# Mutating a nanobody against a DUF4926 domain-containing protein

Target, a DUF4926 domain-containing protein: MTEEDPKQEHSDFAGEFTEDGVTVLVDIFRPAGSTGGWSLEVIDQDEGLTVWEELFATDREAYEEFLATVERDGIRSFLEEPETPLH

Starting nanobody, numbered sequentially rather than by an antibody scheme: DVQLVESGGGLVQPGGSLRLSCAASGRTSSIDIMGWFRQAPGKEREFIGAILWRSGRTYYAVSEKGRFTISRDNSKNTLYLQMNSLRPEDTAVYYCAAGAGPMIITSAGHFAYWGQGTLVTVSS

Predicted complex (target, then binder):
Amino acid sequence: MTEEDPKQEHSDFAGEFTEDGVTVLVDIFRPAGSTGGWSLEVIDQDEGLTVWEELFATDREAYEEFLATVERDGIRSFLEEPETPLH
Amino acid sequence: DVQLVESGGGLVQPGGSLRLSCAASGRTSSIDIMGWFRQAPGKEREFIGAILWRSGRTYYAVSEKGRFTISRDNSKNTLYLQMNSLRPEDTAVYYCAAGAGPMIITSAGHFAYWGQGTLVTVSS
């Protein structure tokens, strides 16, 4: 893709989510005009990008998976950690 | 388990092109995401881009947009990196990486499987 294709449909569930002082951007989207499934991505403040391979049948289901991930793994699971240099 | 083997590295002149390959073997049905990273001498490992294995959706580091193309051949379990318009600053060891489940694709630490690397040297 050359630049981000402006022909994407974004869900009303997409947006900022804050918990425990951590804010992430939740994006739920599909190609405009598509009847296919929805993609789920989470972007942290330092531009770490969490992606799901699976598509969701509805945008609500995608959002529920995001919430389940927060409950299961914590909001900080989306943050990039400082890395020790690889040897 | 999963094994990754890179190939295609070598010496190339500035402005040249190379295509790197990464053959995956073993328990490859567990792979959801594959990616390319590179590490130049004295620098940290740098994200180049990634591909969602089944859908083919690609992601690229902003600095690499337009010169590098990631693709895959699912029938051969092989990931590719096409590099064009190469410059001396592209000199690095290039690594293939793979992982499962949702993950931070820009973080090397989130990929469970790594290849040995293939050296690309861009020099006149």

Every binding outcome here is computed from a predicted structure, and nothing is measured.

## Round 1: D32K, S55T and T106L

Together, D32K, S55T and T106L are predicted to weaken binding greatly, so the starting design stays. K32 still touches target E53, but T55 loses the backbone hydrogen bond to it. L106 trades a hydrogen bond to target E80 for contacts with target L49 and V51, and the nanobody shifts. No single mutation can be blamed.

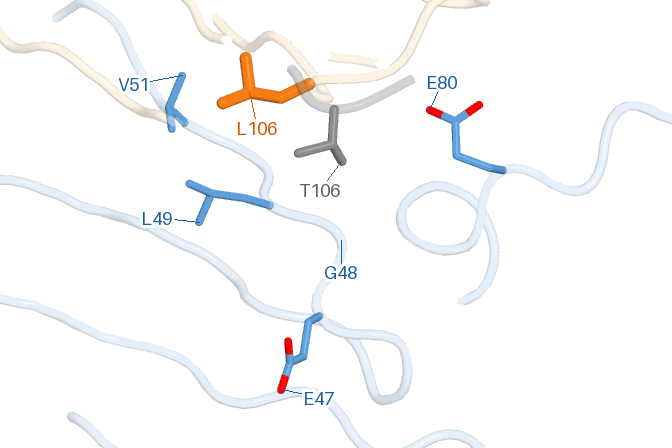
T106L, with the old side chain in gray, the new one in orange, and target L49, V51 and E80 in blue. Only one of the repeated predictions is pictured each time, with dashes for its possible hydrogen bonds; some don't hold up in repeat predictions, and the text doesn't count them.

## Round 2: I33L

I33L, in CDR1, makes the nanobody less likely to bind, by the model, and is dropped. Isoleucine rests against target V51, whereas leucine only grazes it, and binder L52 loses its V51 contact too. The two side chains are isomers, so shape probably matters here beyond hydrophobicity.

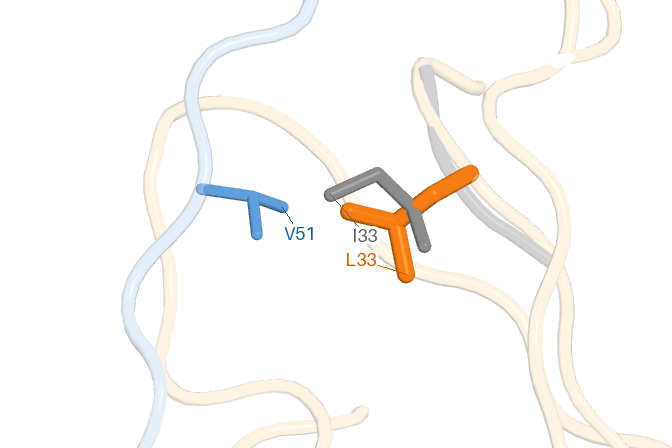
I33L beside target V51.

## Round 3: D32Y

D32Y is predicted to weaken binding sharply and is discarded. The aspartate lies against target E53, but with tyrosine the nanobody cannot be placed reliably. The ring may be too bulky, though there are no new contacts to confirm this.

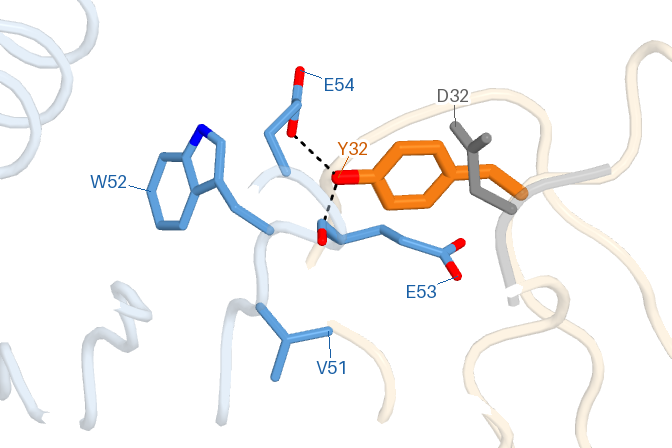
D32Y with target V51, W52, E53 and E54.

## Round 4: S55R

S55R, in CDR2, is predicted to strengthen binding, giving a new best design so far. Serine offers only a backbone hydrogen bond to target E53. Arginine keeps it, adds hydrogen bonds to target S39 and the backbone of target W52 and E53, and lies along target E53 and L55. Its length and multiple donors probably let it reach partners that serine cannot.

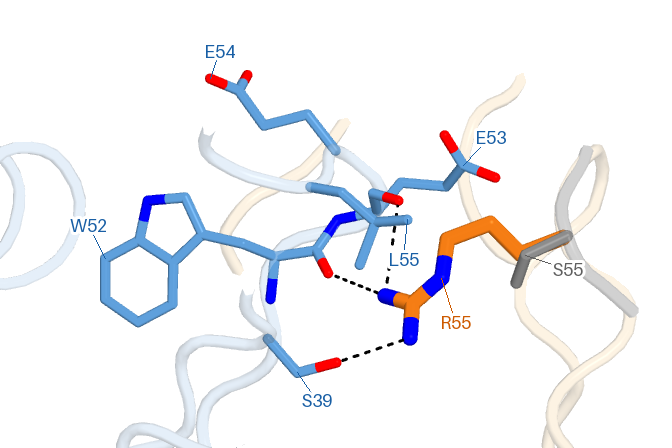
S55R with target S39, W52, E53 and L55.

## Round 5: R54N

R54N leaves predicted binding about the same and is not kept. Arginine makes a salt bridge, a backbone hydrogen bond and packing contact with target E53, while asparagine has no lasting partner. Binder L52 also leaves E53. These interactions look valuable but appear dispensable in this design.

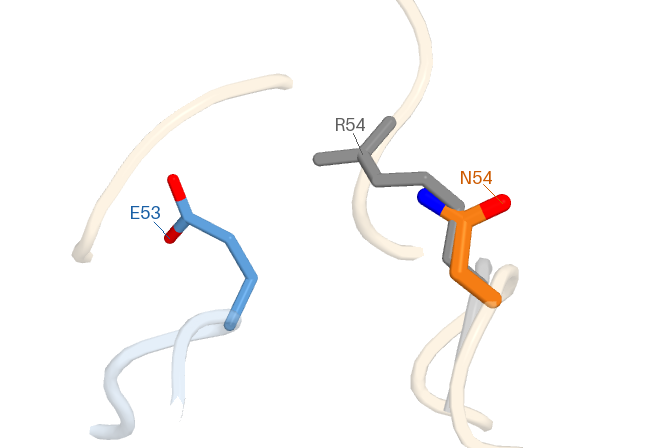
R54N near target E53.

## Round 6: A100K and I104V

With A100K and I104V in CDR3, the nanobody is more likely to bind, by the model, and both mutations carry forward. Position 100 has no stable target contact before or after. The smaller V104 keeps target G48, F78 and E80 but releases L79.

The nanobody also shifts around target E53: binder W53 gains a backbone hydrogen bond, D32's negative charge is no longer close, and R54 loses its salt bridge. That rearrangement may help, but neither mutation can be credited alone.

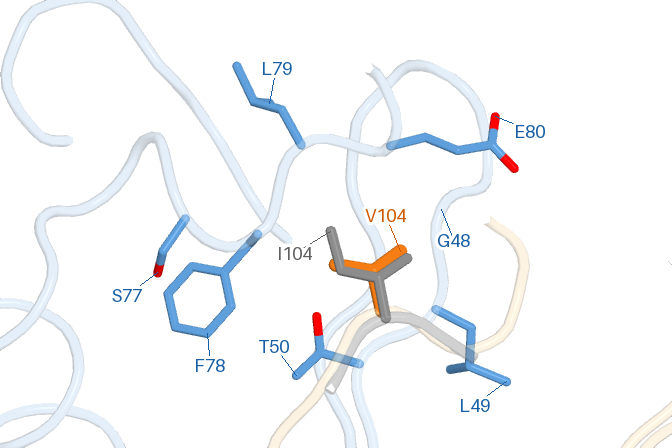
I104V with target G48, F78, L79 and E80.

## Round 7: R57Y, M103D and T106Y

Combining R57Y, M103D and T106Y makes binding far less likely, by the model, and all three are dropped. Beforehand, R57 touches target F29 and forms a salt bridge with E41, M103 pairs its backbone with target V51, and T106 hydrogen-bonds to target L49 and E80. The variant yields no trustworthy complex. Removing a positive charge and adding a negative one may suit this acidic surface poorly, but the effects cannot be separated.

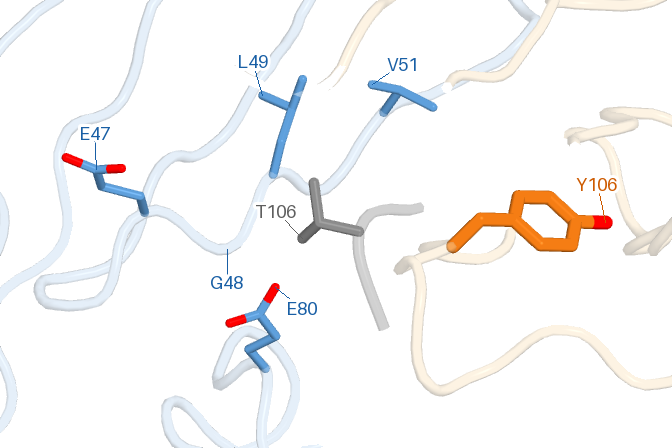
T106Y, with the variant overlaid on the earlier design's pose, near target G48, L49 and E80.

## Round 8: P102R

P102R is predicted to weaken binding greatly, so proline stays. Proline sits against target W52. Arginine retains that contact, reaches target T50 and T69, and forms a salt bridge with target D73, though it also nears the target's positive R72. More contacts need not help: proline's rigid ring may hold CDR3 in a useful shape.

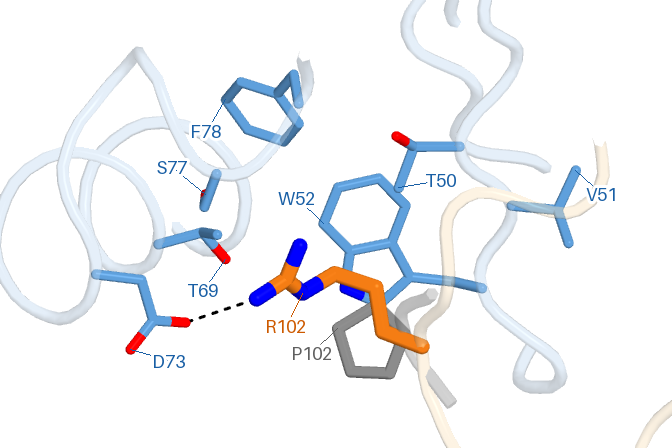
P102R with target T50, W52, T69 and D73.

## Round 9: M103I

With M103I the nanobody is about as likely to bind, by the model, and methionine is retained. Both residues make the same backbone-to-backbone hydrogen bond with V51 on a target strand. Such pairing uses no side-chain atoms, which probably explains the tolerance.

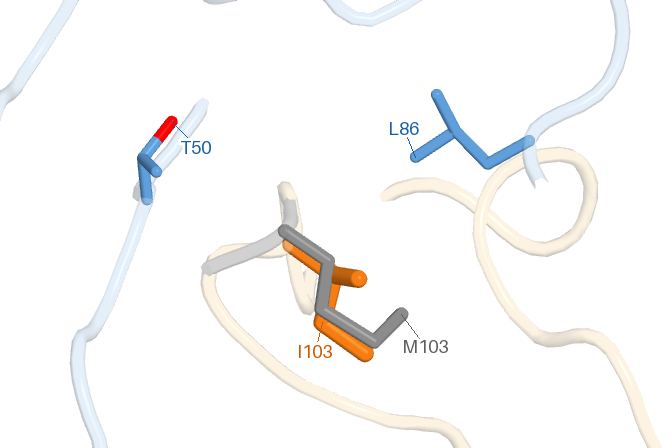
M103I with target T50 and L86.

## Round 10: T58I and P102R

The pair T58I and P102R is predicted to weaken binding and is set aside. Neither residue at 58 holds a target contact, and R102 repeats its round 8 interactions. Binder I33 loses target V51, and binder W53 and R55 lose backbone hydrogen bonds to target E53, while R54 regains its salt bridge. The contacts do not explain why the setback is milder than with P102R alone.

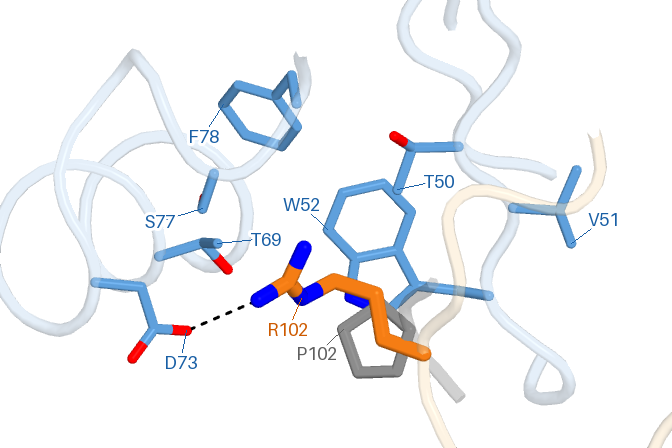
P102R amid target T50, W52, T69 and D73.

## Round 11: R55H

R55H makes binding less likely, by the model, so arginine remains. Histidine still touches target E53 and L55 and bonds to E53's backbone, but loses the hydrogen bonds to target S39 and W52. As in round 4, arginine's reach appears to matter.

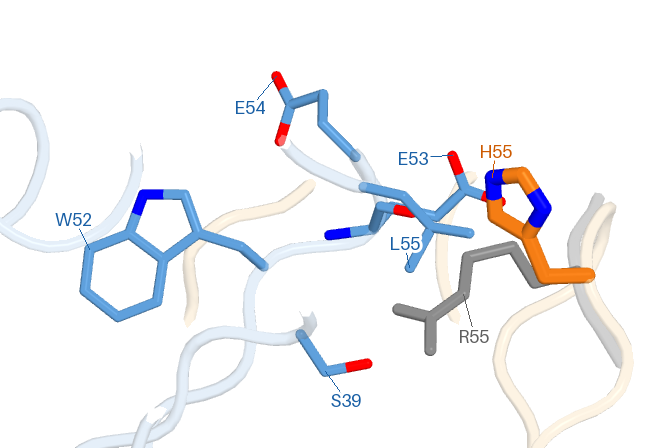
R55H with target S39, W52, E53 and L55.

## Round 12: V104R

Predicted binding is essentially unchanged by V104R, and the best design so far keeps valine. Arginine gives up packing against target G48, F78 and E80 for a salt bridge with target D44 and a hydrogen bond to F78's backbone. The polar gains seem to balance the lost packing.

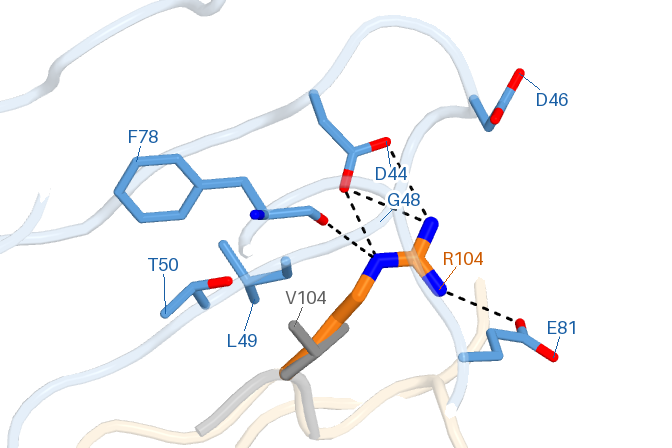
V104R with target D44, G48 and F78.

## Round 13: P102K

P102K leaves the nanobody far less likely to bind, by the model, and is rejected. Lysine keeps target W52 and adds target T50 and a salt bridge with D73, while binder I33 and W53 lose contacts. Lysine shows no close approach to target R72, so losing proline explains both substitutions better than that repulsion does.

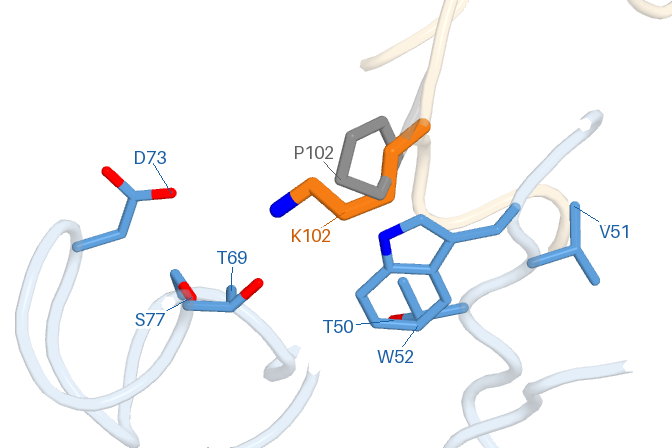
P102K with target T50, W52 and D73.

## Round 14: I31N

I31N is predicted neither to strengthen nor to weaken binding appreciably, and is not adopted. Neither side chain engages the target consistently. Binder I33 slips off target V51 and binder V104 off target E80, apparently at little cost.

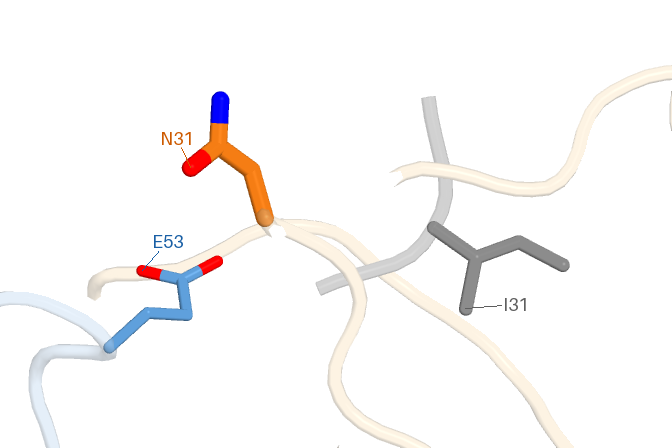
I31N near target E53, with the old binder overlaid on the new pose.

## Round 15: L52V, Y59N and V104R

L52V, Y59N and V104R together are predicted to strengthen binding, and all enter the best design so far. V52 keeps target E53 but leaves V51. N59 preserves tyrosine's hydrogen bond to target E41 and contact with L49, while shedding its packing against E41 and V51. R104 again engages target D44 and F78's backbone.

Elsewhere, binder T106 settles against target G48 and L49, while binder I33, W53 and R54 lose contacts. Since V104R alone is neutral, the gain presumably needs one or both smaller CDR2 residues, perhaps in concert with the arginine.

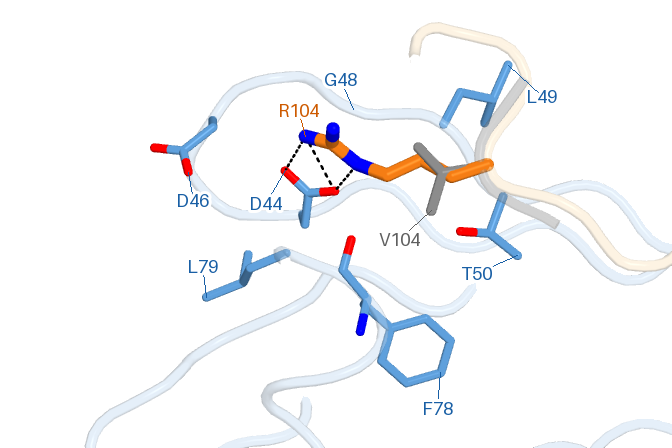
V104R among target D44, G48, L49 and F78.

## Round 16: T58R

T58R makes no clear difference to predicted binding and is left out. Threonine has no regular target partner, and arginine merely brushes target T2. A new hydrogen bond between binder S107 and target E80 brings no evident benefit.

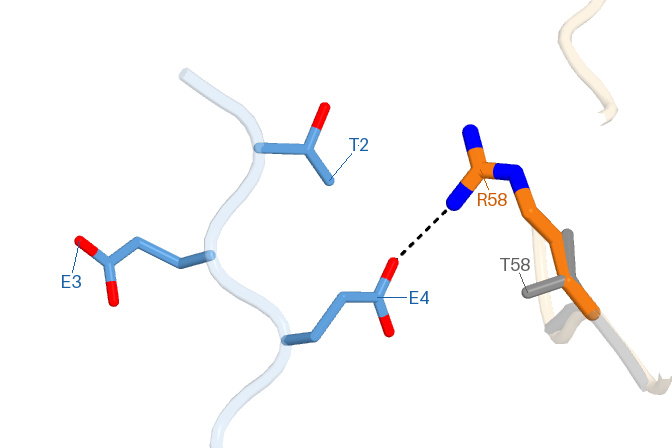
T58R with target T2, E3 and E4.

## The final design and what the target wants

The best design overall comes from round 15 and is far more likely to bind than the start, by the model. It carries L52V, S55R, Y59N, A100K and I104R, the last by way of valine, and its interface is predicted with confidence.

Final sequence: DVQLVESGGGLVQPGGSLRLSCAASGRTSSIDIMGWFRQAPGKEREFIGAIVWRRGRTNYAVSEKGRFTISRDNSKNTLYLQMNSLRPEDTAVYYCAAGKGPMRITSAGHFAYWGQGTLVTVSS

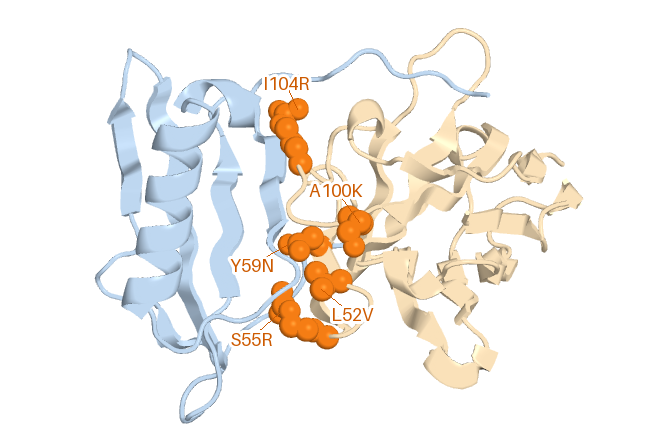
The final complex, with the target pale blue, the binder pale orange, and side chains that differ from the start as orange spheres.

The predictions favor a CDR3 that pairs with the target strand bearing L49 and V51, through the backbone of binder residues 103 and 105. Methionine or isoleucine serves at 103, hydrophobic I105 covers the strand, and proline is preferred at 102, against target W52. Position 104 accepts either valine for packing or arginine to reach target D44.

In CDR2, they favor a long hydrogen-bond donor at 55, where arginine outperforms serine and histidine. Positive R57 and polar N59 meet target E41, although neither position is tested alone. Binder positions 31, 54 and 58 tolerate the single mutations tried.

The predictions disfavor arginine or lysine at 102, tyrosine at 32 and, in the starting design, leucine at 33. Larger residues at 106 appear only in unfavorable combinations, so they remain suspect without proof. Even on this acidic target, an extra salt bridge alone does not reliably improve predicted binding.